# Antibody Fv variants against large ribosomal subunit protein bL21

The target is large ribosomal subunit protein bL21: MYAVIKTGGKQYKVAKGDSVFVEKLEVKPGDEVTFDEVILVNDGKSTKIGTPVVEGAKVVAKVEKQGKEKKVVTFKYKPKKHSHTKYGHRQPYTKVTIESIEA

The starting Fv, with heavy (HC) and light (LC) chains each numbered sequentially: VH: QVQLVQSGAEVKKPGSSVKVSCKASGYSISGDSINWVRQAPGQGLEYLGIIRTAFGDTNYNEKFKGRVTITADKSTSTAYMELSSLRSEDTAVYYCARERIVIGNIVLYLMVWGQGTMVTVSS VL: DVVMTQSPLSLPVTLGQPASISCRSSQSLVSDFGTTNLYWFQQRPGQSPRRLIYQASKRDSGVPDRFSGSGSGTDFTLKISRVEAEDVGVYYCMQDLHSPNTFGQGTKLEIK

Predicted starting complex, target first:
């Protein structure tokens, strides 16, 4: 059984037990969250497709942590010998664990 | 619209237990966090604990750890708080509060309180 | 436990005048990811508590815009721009960042 959820303008294929890195949410670790924008649910027998969402479907998840993408360390031989730089903003994310898909 | 209806007032002897129910109407409690808070007569609010109903996770105020048990029955949309080894100091109004965080176009933080249950502990 | 200290504990206010309630925490309420875990509750006489403000400054649904919250770190304020008769009650701050959740002592708002 899996679903496709939409959050932060992105879509994610999810199943119970998955770890998913979504666009940052203003929540804290340990919080229980409900995604109500469910685009598709496949229960192994049939597929429900939303128009635009599957009515009554929800995906419940636990917030594991907040973070940003790991800073990439790149050695540049110019203009500095051992300098490494990833200039710019690392993308914030919220890591969640999928606990249930309800349709 | 969601309403939480708590069980009725109770009078208990010291040393006994009380189990207060908190029933959601209009929605399943699956995906809710159910908080429990008490208020002794003329006093402020005191936090007891929480259950996250999808996971079954609980977290208790250490002051009550070992005496408080919080459970939920998703099939009846009812949460329970049981407090054992009652003392006169446990005389209070006990509240449940449902919290749900919904992720959609915006994040919604929803909270609804039950009406309270008076528990009186006297010998 | 995180101690939440409210001031004043009693607040007589003339109808139509502003009111301000202070809450100080013994520890920072800002999480590692930048959320501020401070909440304000109102309890009218004989009623259950009602959440007014979450995350220090965000009004809960159905809360009039005369209520506003501010602050960060350890110092927080609830303001009522013009007190109305229905605002009588006890106001509590609460934190949920540090286990266990803890409330302030309450501030009793009365019309004088």
């Amino acid at each position: 059984m899996y679903a496709v959820i939409k959050t932060g303008g992105k879509q994610y294929k999810v199943a119970k037990g998955d770890s998913v890195f979504v666009e940052k949410l203003e929540v804290k670790p340990g919080d229980e969250v409900t995604f109500d924008e469910v685009i598709l649910v496949n229960d192994g027998k049939s597929t429900k497709i939303g128009t635009p969402v599957v009515e009554g479907a929800k995906v419940v998840a636990k917030v594991e942590k907040q973070g940003k993408e790991k800073k990439v360390v790149t050695f540049k031989y110019k203009p500095k010998k051992h300098s490494h730089t990833k200039y710019g903003h690392r993308q914030p994310y919220t890591k969640v664990t999928i606990e249930s898909i309800e349709a | 619209q969601v309403q939480l209806v708590q069980s009725g007032a109770e009078v208990k002897k010291p040393g006994s237990s009380v189990k207060v129910s908190c029933k959601a109407s209009g929605y399943s409690i699956s995906g809710d966090s159910i908080n429990w808070v008490r208020q002794a007569p003329g006093q402020g609010l005191e936090y007891l604990g929480i259950i996250r109903t999808a996971f079954g996770d609980t977290n208790y105020n250490e002051k009550f750890k070992g005496r408080v048990t919080i459970t939920a029955d998703k099939s009846t949309s009812t949460a329970y708080m049981e407090l054992s080894s009652l003392r006169s100091e446990d005389t209070a109004v006990y509240y449940c509060a449902r919290e749900r965080i919904v992720i959609g176009n915006i994040v919604l933080y929803l909270m609804v309180w039950g009406q309270g249950t008076m528990v009186t502990v006297s010998s | 436990d995180v101690v939440m200290t409210q001031s004043p504990l009693s607040l007589p206010v003339t109808l139509g005048q502003p009111a301000s309630i202070s809450c100080r925490s013994s520890q920072s309420l800002v999480s590692d990811f930048g959320t501020t875990n401070l909440y304000w509750f109102q309890q009218r006489p004989g009623q259950s508590p009602r959440r007014l403000i979450y995350q220090a400054s965000k009004r809960d649904s159905g809360v009039p815009d005369r209520f506003s919250g501010s602050g960060s770190g350890t110092d927080f304020t609830l303001k009522i721009s013009r007190v109305e008769a229905e605002d009588v009650g006890v106001y509590y701050c609460m934190q949920d960042l540090h286990s266990p959740n803890t409330f302030g002592q309450g501030t009793k708002l009365e019309i004088k």

All structures and binding effects here are computed predictions, not laboratory measurements.

## 1. HC T53V

T53V, placed in the starting sequence, shifts predicted binding unfavorably. Threonine and valine alike only graze target Glu32 from this CDR-H2 position, but HC Ser30, HC Ala54 and LC Phe33 lose backbone hydrogen bonds to the target. The two side chains are similar in size, so the hydroxyl may help set the loop's shape.

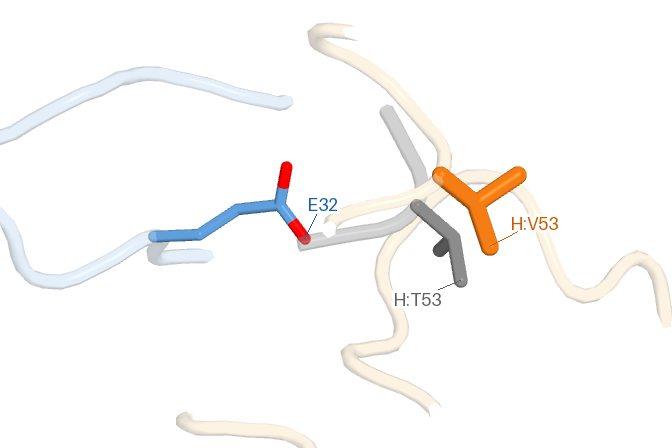
HC T53V beside target Glu32, with the old side chain gray, the new one orange and the target blue. Each close-up shows one of several predicted models, with close polar atoms joined by dashes; some don't hold up in repeat predictions, and the text doesn't count them.

## 2. HC I103T

The I103T variant is predicted to perform worse than the parent sequence. In CDR-H3, HC Ile103 rests against target Leu25, Val33, Thr34 and Phe35, while its backbone pairs with target Thr34 and Asp36. Threonine keeps that pairing and hydrogen bonds to target Thr7, but stops packing against Thr34. The new bond probably cannot repay the loss of nonpolar surface in a greasy patch.

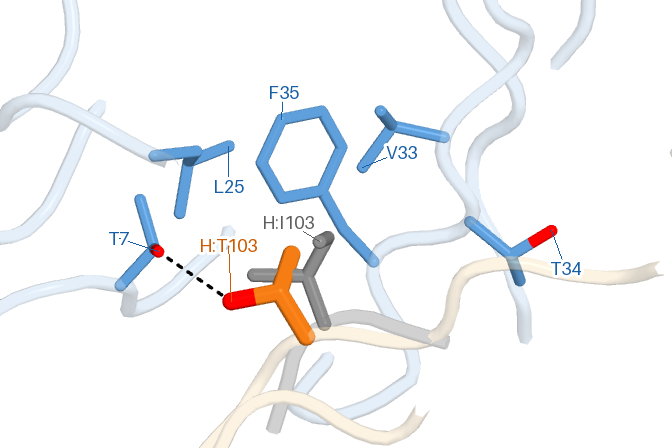
HC I103T among target Thr7, Leu25, Val33, Thr34 and Phe35.

## 3. HC I103E

As for I103E, the binder ends up with far worse predicted binding. The design cannot be placed reliably on the target, so its contacts are unknown. A likely cause is the cost of burying a carboxylate against target Leu25, Val33 and Phe35.

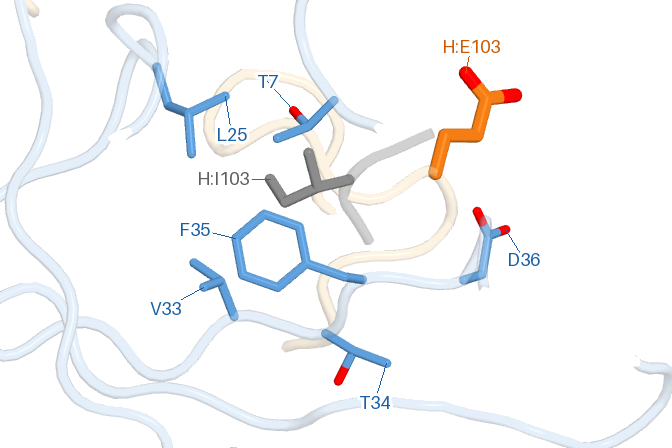
HC I103E laid onto the earlier design's pose, near target Leu25, Val33 and Phe35.

## 4. HC I101H

When I101H is applied, binding is expected to weaken sharply. HC Ile101 lies against target Asp31 and Val33 and shares a backbone hydrogen bond with target Thr34. The histidine design has no dependable binding geometry, but a flat, polar ring plausibly fits this spot less well than a branched hydrocarbon.

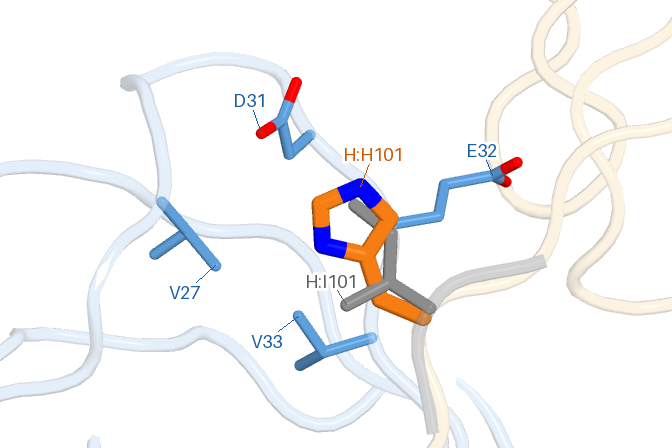
HC I101H near target Val27, Asp31, Glu32 and Val33.

## 5. HC D57T

D57T, placed in the parent sequence, leaves predicted binding about where it was. HC Asp57 forms a salt bridge with target Lys62, whereas threonine makes no lasting contact. Meanwhile, HC Ala54 trades target Val60 for Glu99. The bridge seems dispensable, but the swap is not kept here.

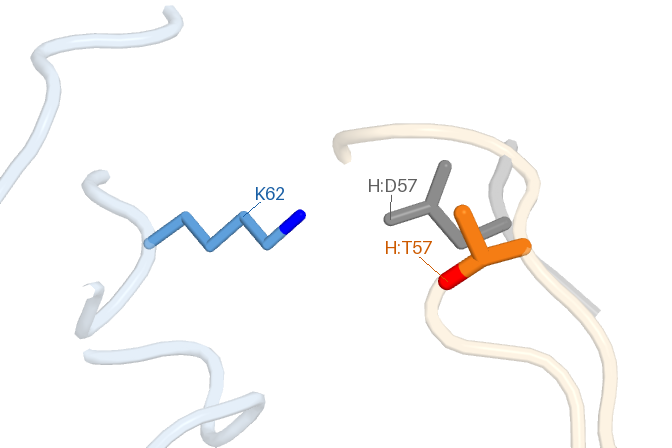
HC D57T beside target Lys62.

## 6. HC I103H

Against the target, the I103H variant is predicted to do worse than the parent sequence. Histidine preserves the backbone pairing and still meets target Leu25, Val33 and Phe35. It loses the packing against target Thr34, however, and HC Ile101 shifts from target Val33 to Val27. The polar ring appears to suit this patch less well than isoleucine.

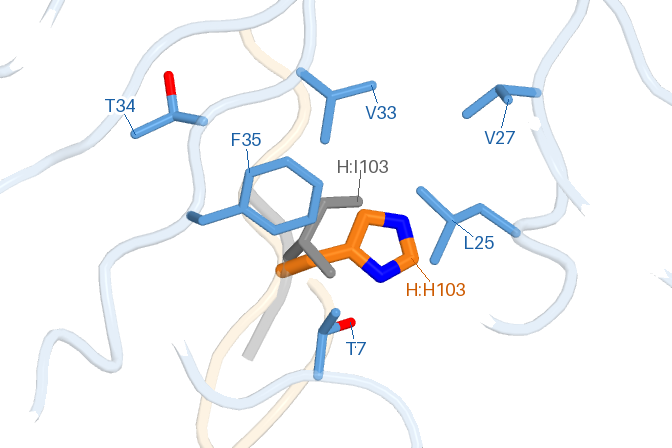
HC I103H among target Leu25, Val27, Val33, Thr34 and Phe35.

## 7. HC I101Y

With I101Y, modelled binding ends up worse. No trustworthy arrangement emerges to compare with isoleucine's fit against target Asp31 and Val33. Tyrosine may simply be too bulky to sit beside the paired backbones.

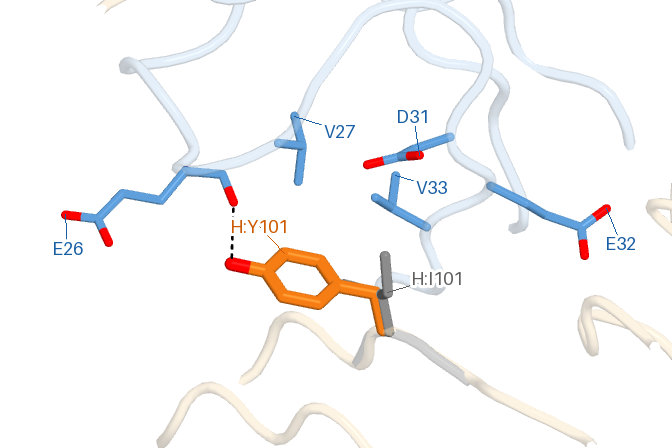
HC I101Y near target Glu26, Val27, Asp31, Glu32 and Val33.

## 8. HC N105K

When N105K is applied, binding is predicted to strengthen. Both asparagine and lysine only brush target Glu37, so direct contacts do not explain the gain. Longer-range attraction to acidic target Asp36 and Glu37 is one possibility. This design becomes the parent sequence.

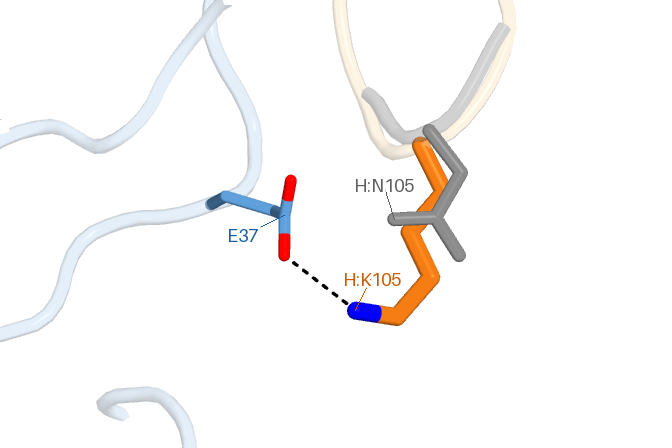
HC N105K beside target Glu37.

## 9. HC I101H with Lys105 in place

I101H, placed in the new parent sequence, shifts predicted binding very unfavorably. Isoleucine here touches target Val27, Asp31 and Val33. Histidine keeps only the Val33 contact and the backbone bond to target Thr34. HC Ile103 also loses its packing against Thr34, although HC Lys105 settles against target Glu37. Backbone pairing is apparently not enough without a well-fitting side chain.

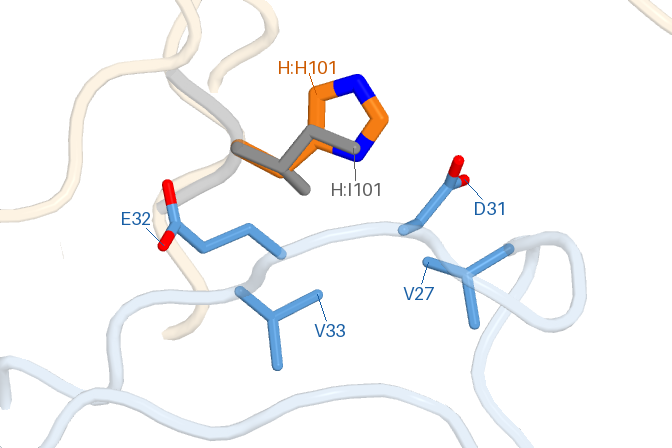
HC I101H with target Val27, Asp31, Glu32 and Val33.

## 10. HC G104Q

The G104Q variant performs worse than the parent sequence in the predictions. Glycine hardly reaches target Asp36 and Glu37, while glutamine hydrogen bonds to Asp36, and HC Val107 gains contact with target Leu25. These added contacts do not account for the decline. Perhaps the loop needs a backbone conformation that glycine adopts more easily.

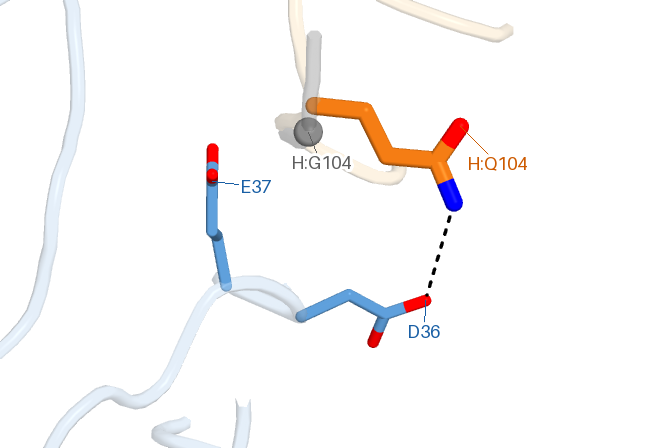
HC G104Q beside target Asp36 and Glu37.

## 11. HC I101P

As for I101P, the Fv is predicted to bind far worse, and its placement is uncertain. Proline lacks an amide hydrogen and restricts the backbone, so it could disrupt the pairing with target Thr34 along with the packing against target Val27, Asp31 and Val33.

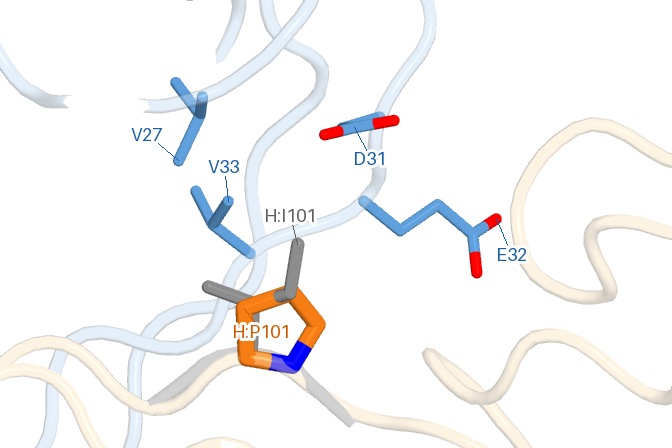
HC I101P near target Val27, Asp31, Glu32 and Val33.

## 12. HC D57T with Lys105 in place

When D57T is applied to this parent sequence, binding is expected to strengthen. The salt bridge to target Lys62 goes again, leaving only a glancing contact. This time HC Arg52 gains a salt bridge with target Asp31 and HC Lys105 leans on target Glu37, while HC Ile103 loses its packing against target Thr34.

The gains may outweigh the losses, which would explain how a previously neutral swap helps in another background. The parent sequence now carries HC D57T/N105K.

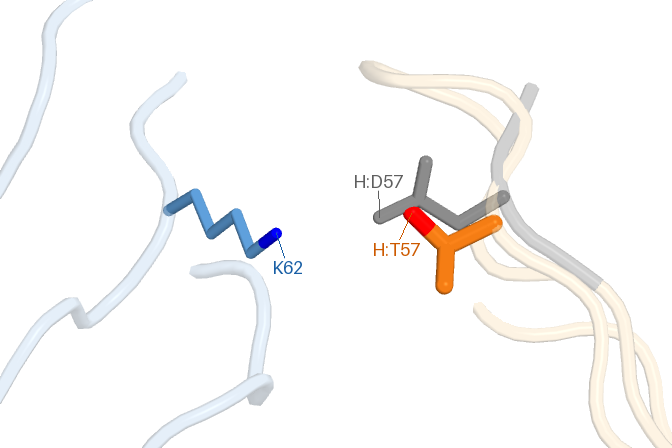
HC D57T next to target Lys62.

## 13. LC K58D

K58D, placed in the parent sequence, leaves computed binding essentially unchanged. LC Lys58 in CDR-L2 forms a salt bridge with target Glu26, while aspartate finds no stable partner. LC Asp96 gains a backbone hydrogen bond to target Lys28, which may compensate, or the bridge may be worth little. The swap is not kept.

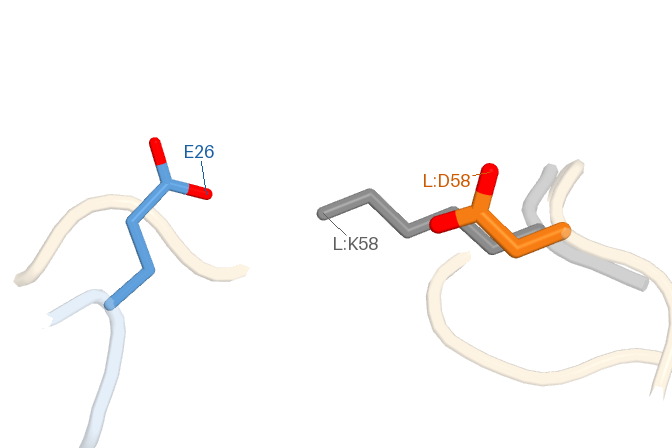
LC K58D beside target Glu26.

## 14. HC R100K

Against the target, the R100K variant is predicted to outperform the parent sequence. HC Arg100 sits near the like charge of target Lys58. Lysine does too, but it also packs against target Thr34, while HC Ala54 loses contact with target Glu99. Since the charge remains, improved fit is a likelier explanation than relief of repulsion. The swap carries forward.

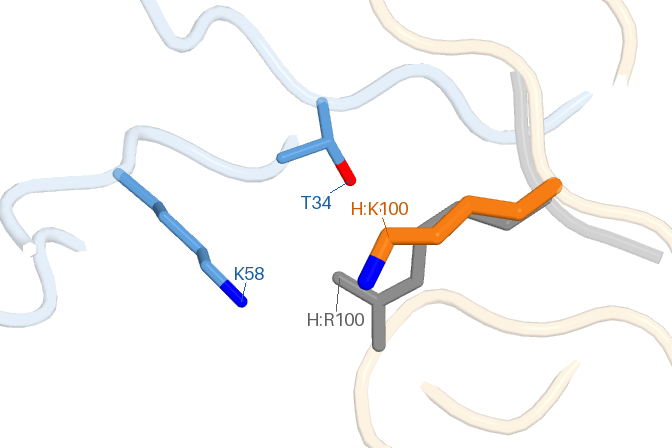
HC R100K near target Thr34 and Lys58.

## 15. HC D32S

As for D32S, predicted binding ends up about as good as before. Either side chain at this CDR-H1 position only skims target Glu32, and HC Ala54 regains contact with target Glu99. Removing so peripheral a charge seems to matter little, and the parent sequence stays.

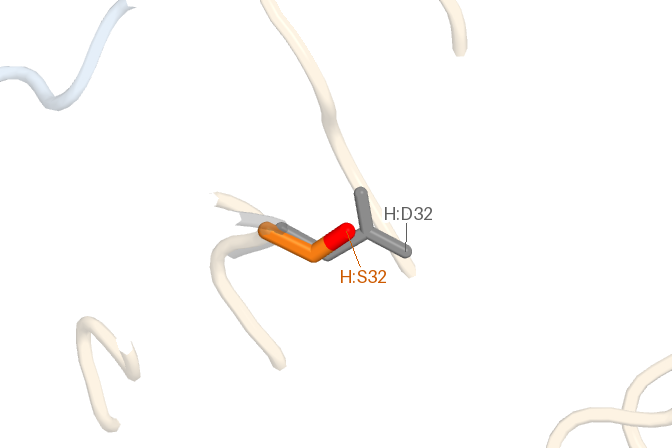
HC D32S, with no target residue close enough to draw.

## The best design and what the target favors

The best design is HC D57T/R100K/N105K, predicted to bind far better than the start, with a confidently modelled interface: VH: QVQLVQSGAEVKKPGSSVKVSCKASGYSISGDSINWVRQAPGQGLEYLGIIRTAFGTTNYNEKFKGRVTITADKSTSTAYMELSSLRSEDTAVYYCAREKIVIGKIVLYLMVWGQGTMVTVSS VL: DVVMTQSPLSLPVTLGQPASISCRSSQSLVSDFGTTNLYWFQQRPGQSPRRLIYQASKRDSGVPDRFSGSGSGTDFTLKISRVEAEDVGVYYCMQDLHSPNTFGQGTKLEIK

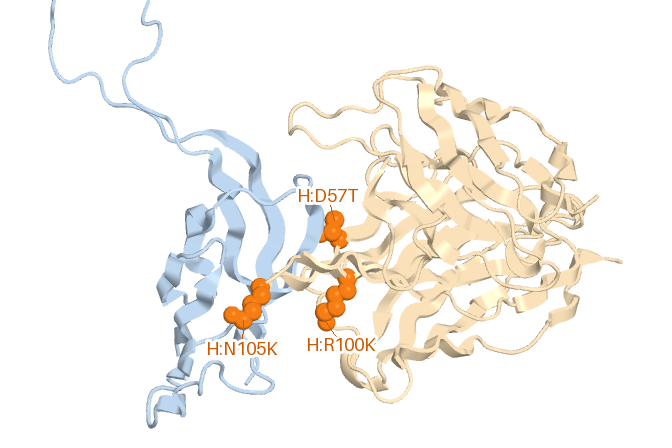
The final complex, with the target pale blue, the binder pale orange and the HC D57T/R100K/N105K side chains as orange spheres.

The predictions favor a CDR-H3 that pairs its backbone with target Thr34 and Asp36 and presents branched, nonpolar side chains. HC Ile101 covers target Val27, Asp31 and Val33, and HC Ile103 covers target Leu25, Val33 and Phe35. Around them, the preferred residues are lysine at HC 100 and 105 and glycine at HC 104.

In CDR-H2, HC Arg52 and Phe55 sit against target Glu32, though neither is varied. Threonine is favored at HC 53, and at HC 57 once HC Lys105 is present. The light chain contacts the target loop around Glu26 and Lys28, but its salt bridge to Glu26 appears optional.

The predictions argue against rings at HC 101, polar or charged side chains at HC 103, valine at HC 53 and glutamine at HC 104, even where the swap adds a hydrogen bond.